Scientist: The target is a PPOX class F420-dependent oxidoreductase: MASDQFDPHALLAGSRIGVLATIKSDGLPQLSPVTPFYDQDKSIIYVSMTHGRAKTANLRRDPRAALEVTSSDGRSWATAEGSVTLTGPGTDPNSPEVEALVDYYRGAAGEHPDWQEYRAVMVSDRRVLMALKIERVYGEKLG

The starting nanobody, numbered sequentially along its chain, is: QVQLQESGGGLVQPGGSLRLSCAASGTEIIVRENGWYRQAPGKERELVASIDLDGIIDYAESVEGRFTISRDNVKNTLYLQMNSLKPEDTAMYYCRDLEFVSWGQGTQVTVSS

Predicted starting complex, target first:
């Protein structure tokens, strides 16, 4: 197999920077940078966000979203589209909502040096976990 | 992993100024929700200033009007401009990534005559 076949799923899985598009109440998109974690086996992209942000409010109203990633050299890109569910914020460091954020961290970054502090911060910052269930993926390698 | 390194601390007289820098490193790092914290000897670590992805800034009351947080997304660097420094600002200053709950090693600021 000598071909240089581009796989947009691989770019999504390998990217730590993405742009999330959500839908504002007037129908215009809102774009913001996020750190995605793509669980390719489940076809879900996870993003951590805070409860009070505009993107969080948009998703509670309209769960449709898209996430775009661009390779570091600018020559490849991929977009995932789908429907979002939001988990949290949790009010207890040991709640299922905070546990989901712990699982997200472990997948994205590995073991945290102080899980007790991490859990406490997830509660105090009112963190919410976005799960984008992927319905469509597309992308291209340029050149 | 995001790695954070503070610099710019030092010894300064009351009324003086310092600019702290926090360089984020690792593969493809973007500035996120970040903050500056400080810890004086024998005291708990306290928030000094924070800035989120939308640019919303929060300052501790004791530093508002004297300190300015900013960031340079191209350089992946968080700054704290500290003016009109007072002896009570003496502390170890840490930067923090609020999303990943990561800390730098700290840089010492000492304000004395």
């Amino acid at each position: 197999m000598a071909s240089d076949q581009f796989d947009p799923h691989a770019l999504l899985a390998g990217s730590r920077i993405g742009v999330l598009a959500t839908i504002k109440s007037d129908g215009l998109p809102q774009l913001s940078p996020v750190t995605p974690f793509y669980d390719q086996d489940k076809s879900i992209i996870y993003v951590s966000m805070t409860h009070g942000r505009a993107k969080t409010a948009n998703l509670r109203r309209d769960p449709r979203a898209a996430l775009e990633v661009t390779s570091s050299d600018g020559r490849s890109w991929a977009t995932a589209e789908g429907s979002v569910t939001l988990t949290g914020p949790g009010t207890d460091p040991n709640s299922p909502e905070v546990e989901a954020l712990v699982d997200y961290y472990r997948g994205a970054a590995g073991e945290h040096p102080d899980w007790q502090e991490y859990r406490a911060v997830m509660v105090s910052d009112r963190r919410v976990l976005m799960a984008l269930k992927i319905e469509r993926v597309y992308g291209e390698k340029l050149g | 992993q995001v790695q954070l390194q503070e610099s710019g601390g030092g010894l300064v007289q009351p009324g003086g100024s310092l600019r702290l820098s926090c360089a984020a490193s690792g593969t493809e790092i973007i500035v996120r929700e970040n903050g500056w914290y400080r810890q004086a000897p024998g005291k708990e670590r306290e928030l000094v200033a924070s800035i989120d992805l939308d640019g919303i800034i929060d300052y501790a009351e004791s530093v508002e009007g004297r300190f300015t947080i900013s960031r340079d997304n191209v350089k992946n660097t968080l700054y704290l401009q500290m003016n009109s420094l007072k002896p009570e600002d003496t502390a170890m200053y840490y930067c923090r990534d609020l999303e990943f709950v990561s800390w730098g090693q700290g840089t010492q600021v000492t304000v004395s005559s």

Colleague: All structures and outcomes here are computed predictions, plausible but unconfirmed by measurement.

Scientist: Is Thr27Gln likely to make the binder stickier toward the target?

Colleague: No, likely unchanged, so the starting design remains the running best. Either CDR1 side chain only grazes target Arg16. The binder shifts, trading some contacts for others.

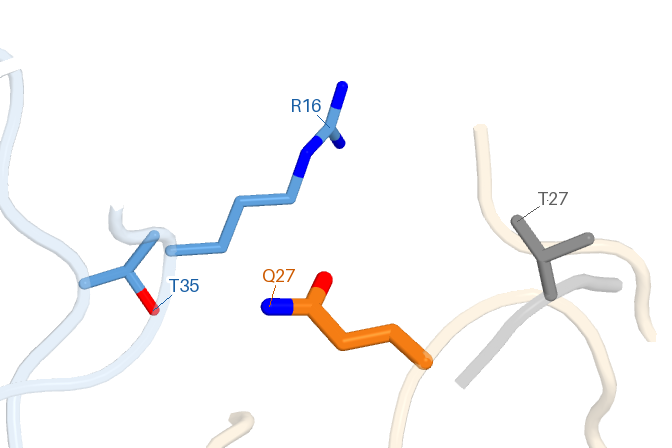
Thr27Gln near target Arg16 and Thr35, with the old binder overlaid on the new pose (old side chain gray, new orange, target blue). In every panel, a dashed line is a polar contact in that particular model; only those that persist from model to model count as bonds in the text.

Scientist: Would ordering Leu98Asn give me a better binder?

Colleague: Yes, a far better one is predicted, and it becomes the running best. This CDR3 position only skims target Asp125 and Arg127 before and after, which explains little. The benefit may come from a shifted pose: binder Arg96 moves its salt bridge from target Glu117 to Asp125, and binder Glu33 gains a hydrogen bond to target Thr50.

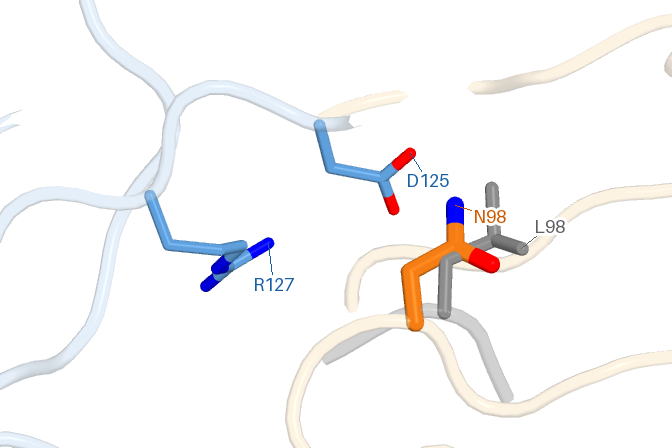
Leu98Asn beside target Asp125 and Arg127.

Scientist: Quick check on Asn34Leu with Glu99Pro: gain, loss, or wash?

Colleague: A predicted gain, and both carry forward. Binder position 34 has no lasting target contact either way. In CDR3, Pro99 keeps the glutamate's contact with target Arg127 but gives up Ser48 and a hydrogen bond to Tyr104. Meanwhile, binder Leu53 settles against target Pro33 and Val34. Proline may stiffen the loop usefully, but neither mutation is tested alone.

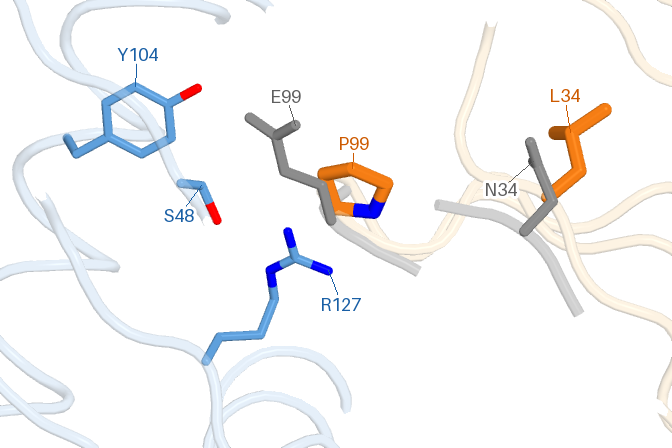
Glu99Pro and Asn34Leu with target Ser48, Tyr104 and Arg127.

Scientist: Are Asp52Ser, Arg96Lys and Asn98Phe likely to make it stickier?

Colleague: No, likely far less sticky. No reliable pose emerges, so the cause is uncertain. Serine cannot keep the salt bridge to target Arg53, lysine may reach target Asp125 less well, and phenylalanine adds bulk nearby.

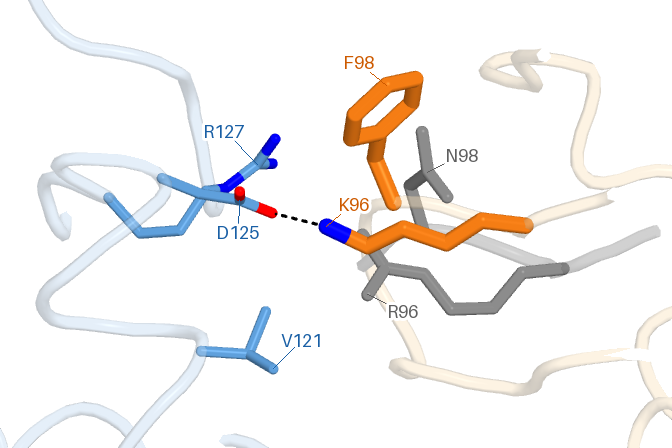
Arg96Lys and Asn98Phe with target Val121, Asp125 and Arg127.

Scientist: Would Thr27Leu with Glu33Ala give me a better binder?

Colleague: No, a worse one is expected. Binder Leu27 loses a faint contact with target Arg16, and Ala33 loses the salt bridge to target Arg127. The missing charge seems the likelier cause.

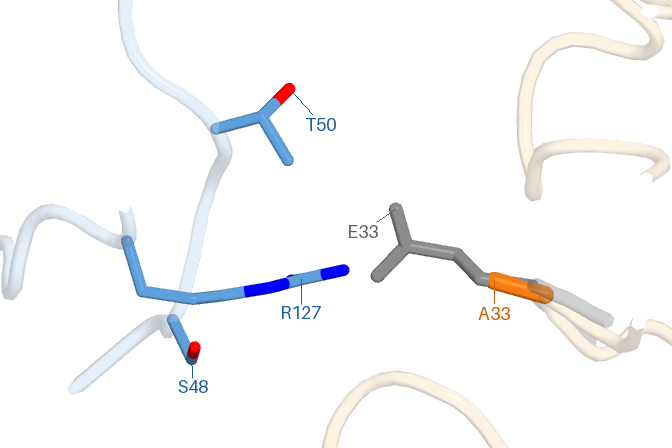
Glu33Ala near target Ser48, Thr50 and Arg127.

Scientist: Thr27Gln, Glu28Lys and Val31Glu: gain, loss, or wash?

Colleague: A computed gain, making this the running best. Where binder Val31 merely brushes target Ile17, Glu31 forms a salt bridge with target Arg16 and a backbone hydrogen bond with Thr35. Binder Gln27 also rests against that arginine, while Lys28 makes no steady contact. Relocating CDR1's negative charge plausibly suits the arginine, though this round cannot divide the credit.

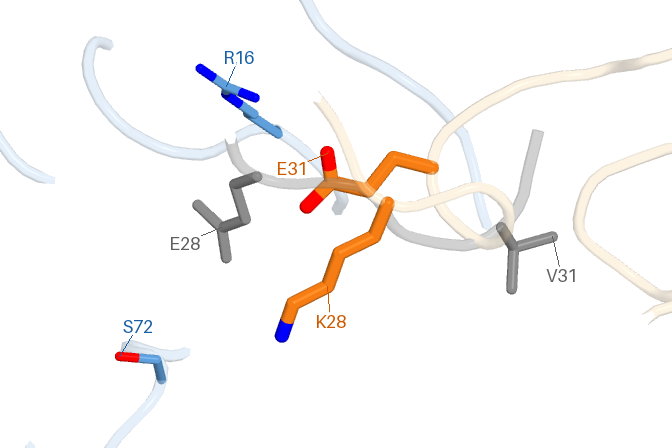
Val31Glu and Glu28Lys with target Arg16 and Ser72.

Scientist: Is Glu31Lys likely to make it stickier?

Colleague: No, likely far less sticky. The lysine lies against target Ile17, abandoning the Arg16 salt bridge and Thr35 hydrogen bond. Since like charges repel, this single mutation supports keeping an acid here.

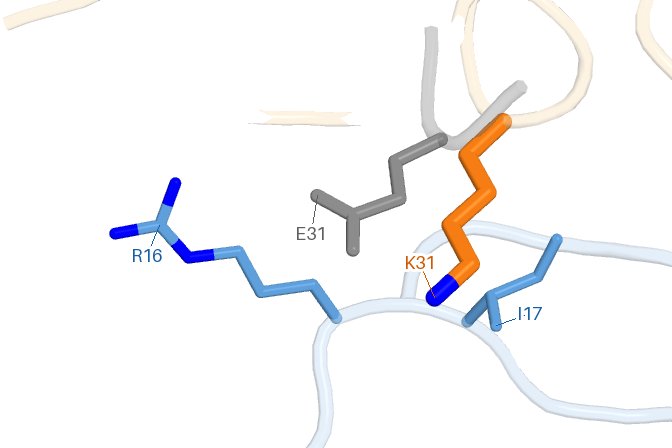
Glu31Lys beside target Arg16 and Ile17.

Scientist: Would ordering Leu53Phe with Ile56Val improve my binder?

Colleague: No, it is predicted to be far worse. In CDR2, Leu53 nestles against target Pro33, Val34 and Thr35, whereas phenylalanine hardly engages them, and binder Glu31 loses contacts too. Position 56 grazes target Arg53 either way, so a poorly fitting ring is the main suspect.

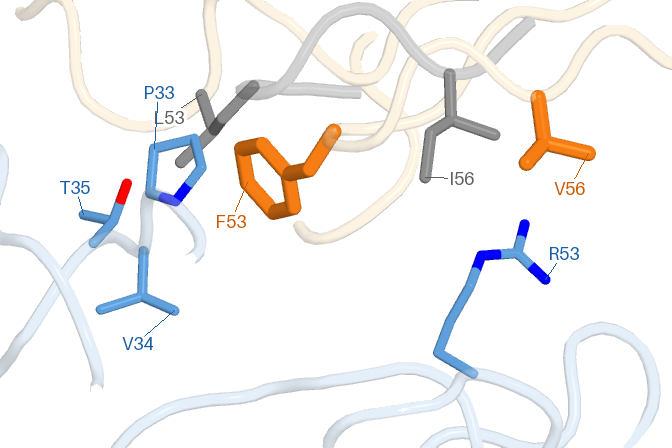
Leu53Phe and Ile56Val with target Pro33, Val34, Thr35 and Arg53.

Scientist: Quick check on Leu53Val: gain, loss, or wash?

Colleague: A large predicted loss. Valine retains target Pro33 but loses Val34 and Thr35. Both side chains are hydrophobic, so leucine's reach and shape appear to matter.

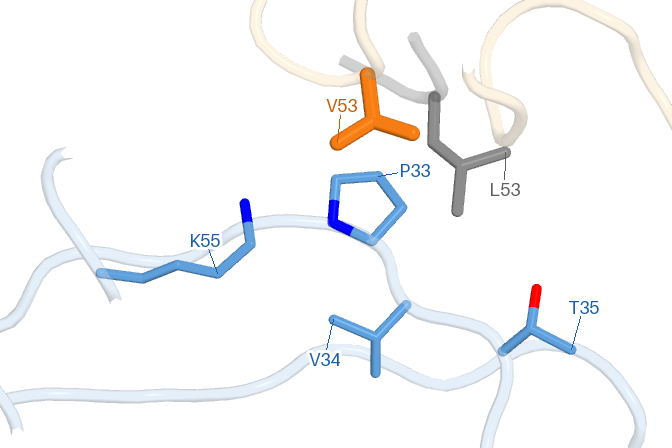
Leu53Val beside target Pro33, Val34 and Thr35.

Scientist: Are Ile30Asn and Arg32Leu likely to make it stickier?

Colleague: No, likely unchanged, so neither is kept. Binder position 30 still skims target Ile17, while position 32 loses only a glancing contact with target Thr35. Both seem peripheral. Binder Glu31 also loses its backbone hydrogen bond without evident cost.

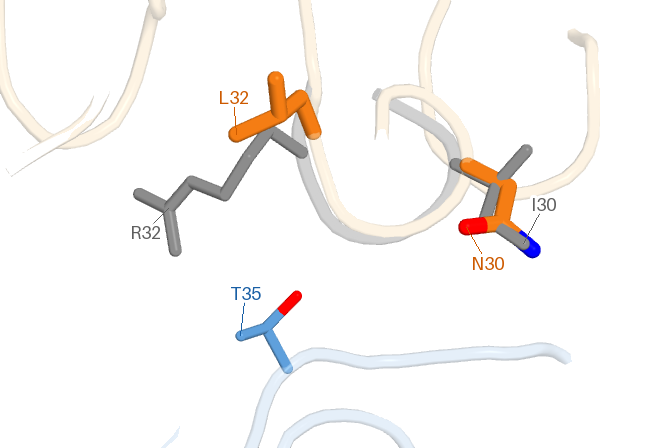
Ile30Asn and Arg32Leu near target Thr35.

Scientist: Would ordering Asp54Ile give me a better binder?

Colleague: No, a worse one is predicted. Both CDR2 side chains lean on target Pro33, so the contacts don't explain the difference.

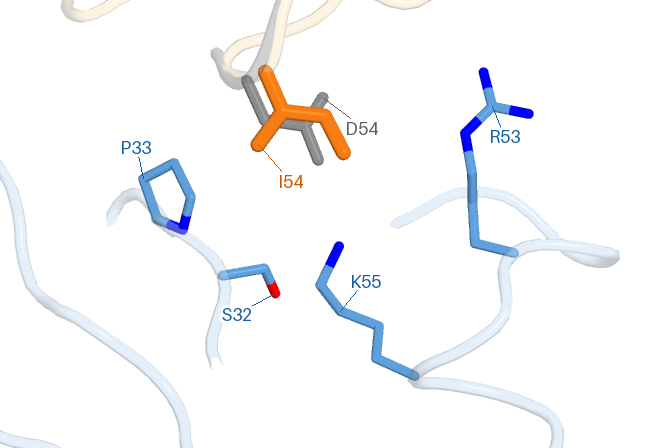
Asp54Ile with target Ser32, Pro33, Arg53 and Lys55.

Scientist: Arg96Glu with Phe100Tyr: gain, loss, or wash?

Colleague: A large computed loss, with no dependable placement of the binder. In the running best, Arg96 pairs with target Asp125, which glutamate would probably repel. Binder Phe100 sits against target Tyr104, Tyr105 and Ala109, where an added hydroxyl might fit poorly. Either mutation could be responsible.

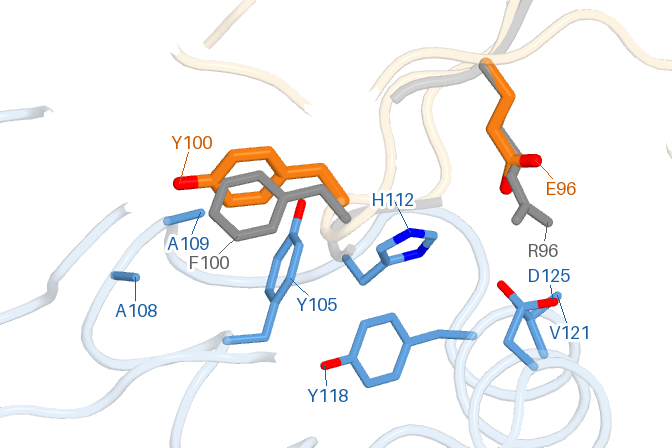
Phe100Tyr and Arg96Glu overlaid on the earlier pose, near target Tyr105, Ala109 and Asp125.

Scientist: Are Ile30Met, Arg96Leu and Pro99Ile likely to make it stickier?

Colleague: No, likely much less sticky. Binder Met30 has no steady contact, Leu96 swaps the salt bridge with target Asp125 for contact with Val121, and Ile99 leaves target Arg127. Binder Phe100 also loses target Tyr104. The new hydrophobic contacts apparently cannot compensate.

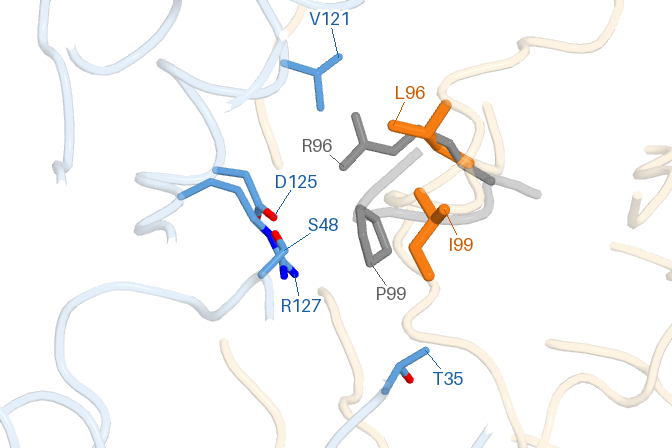
Pro99Ile and Arg96Leu with target Val121, Asp125 and Arg127.

Scientist: Would Asp52Gly with Phe100Ile give me a better binder?

Colleague: No, a worse one is expected. Glycine removes the salt bridge to target Arg53. Isoleucine keeps target Tyr105 and the backbone hydrogen bond to His112, but loses Tyr104 and Ala109, presumably because it covers less surface than a ring. Both losses may contribute.

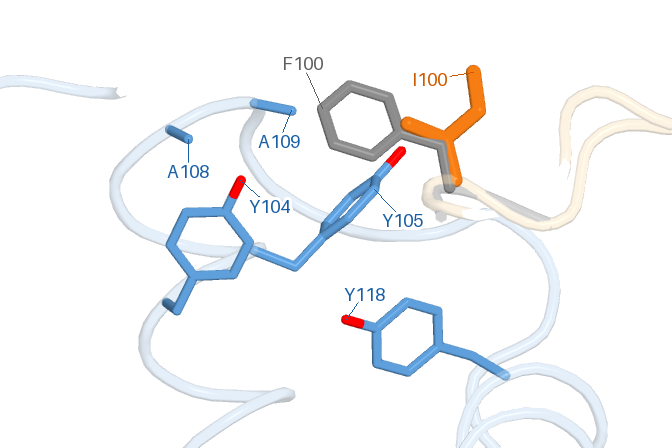
Phe100Ile beside target Tyr104, Tyr105 and Ala109.

Scientist: Leu53Ser, Asp54Lys and Val101Asp: gain, loss, or wash?

Colleague: A large predicted loss, without a trustworthy pose. Judging from the running best, serine sacrifices leucine's packing, and lysine reverses a charge beside target Pro33. Aspartate puts an acid where valine meets target Glu117, Tyr118 and Val121, probably an unwelcoming site.

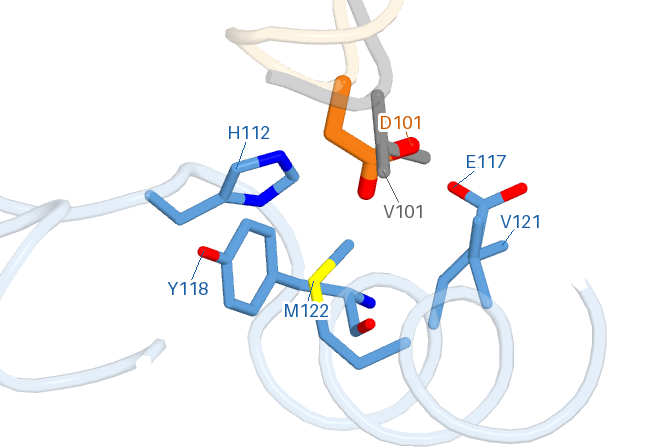
Val101Asp overlaid on the earlier pose, near target Glu117, Tyr118 and Val121.

Scientist: Are Gln27Asp, Arg32Leu and Leu53Ile likely to make it stickier?

Colleague: No, likely far less sticky. Binder Asp27 loses target Arg16 despite its complementary charge, and Ile53 loses target Thr35, perhaps because it branches closer to the backbone. Binder Leu32 picks up target Ile17, but framework Arg45 loses its salt bridge to target Glu117. No single mutation can be blamed.

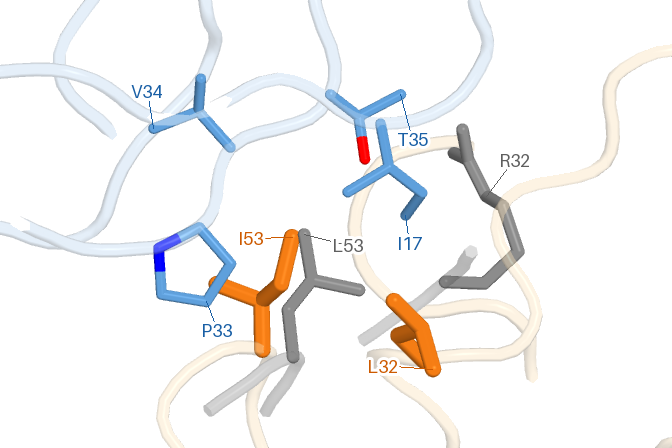
Leu53Ile and Arg32Leu with target Ile17, Pro33, Val34 and Thr35.

Scientist: Would ordering Gly26Tyr, Glu33Gln and Leu53Phe improve my binder?

Colleague: No, it is predicted to be far worse. Binder Tyr26 loses glycine's backbone hydrogen bond to target Arg16, and Gln33 reduces the salt bridge with target Arg127 to a hydrogen bond. Phenylalanine again covers less than leucine, retaining only target Pro33. All three may contribute.

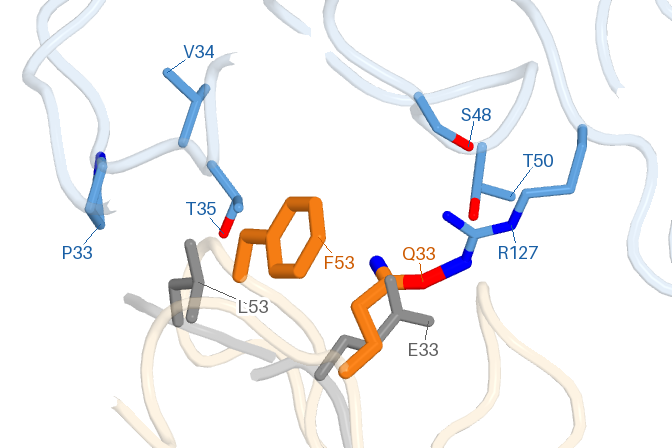
Leu53Phe and Glu33Gln with target Pro33, Val34, Thr35 and Arg127.

Scientist: Which design is best overall?

Colleague: The one from round six, carrying Thr27Gln, Glu28Lys, Val31Glu, Asn34Leu, Leu98Asn and Glu99Pro. It is predicted to be far better than the start: QVQLQESGGGLVQPGGSLRLSCAASGQKIIERELGWYRQAPGKERELVASIDLDGIIDYAESVEGRFTISRDNVKNTLYLQMNSLKPEDTAMYYCRDNPFVSWGQGTQVTVSS

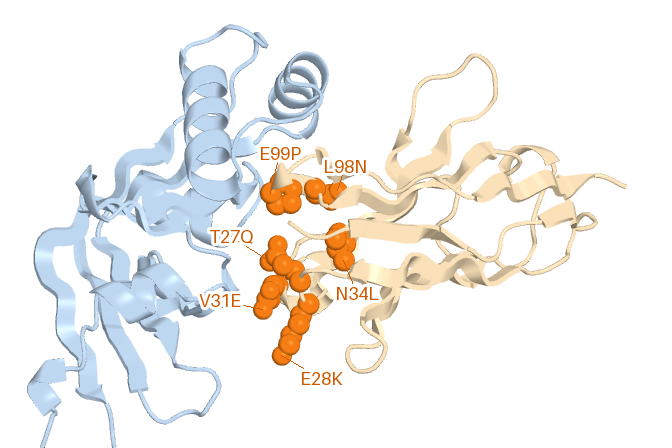
The final complex, with the target pale blue, the binder pale orange and the mutated side chains as orange spheres.

Scientist: What does this target want from a binder?

Colleague: The predictions favor matched charges: binder acids at 31, 33 and 52 facing target Arg16, Arg127 and Arg53, respectively, and binder Arg96 facing target Asp125. They also favor closely fitted hydrophobic side chains, with Leu53 along the target's Pro33 to Thr35 stretch, and Phe100 and Val101 against its helices. Binder Asn98 and Asp54 are preferred for less obvious reasons, Pro99 may help shape CDR3, and positions 30 and 32 seem tolerant.

The clearest things to avoid are a positive charge at binder position 31 and a shorter side chain at 53. Combined mutations also argue, less directly, against a ring at 53, removing the salt bridges, shrinking Phe100 or putting an acid at 101.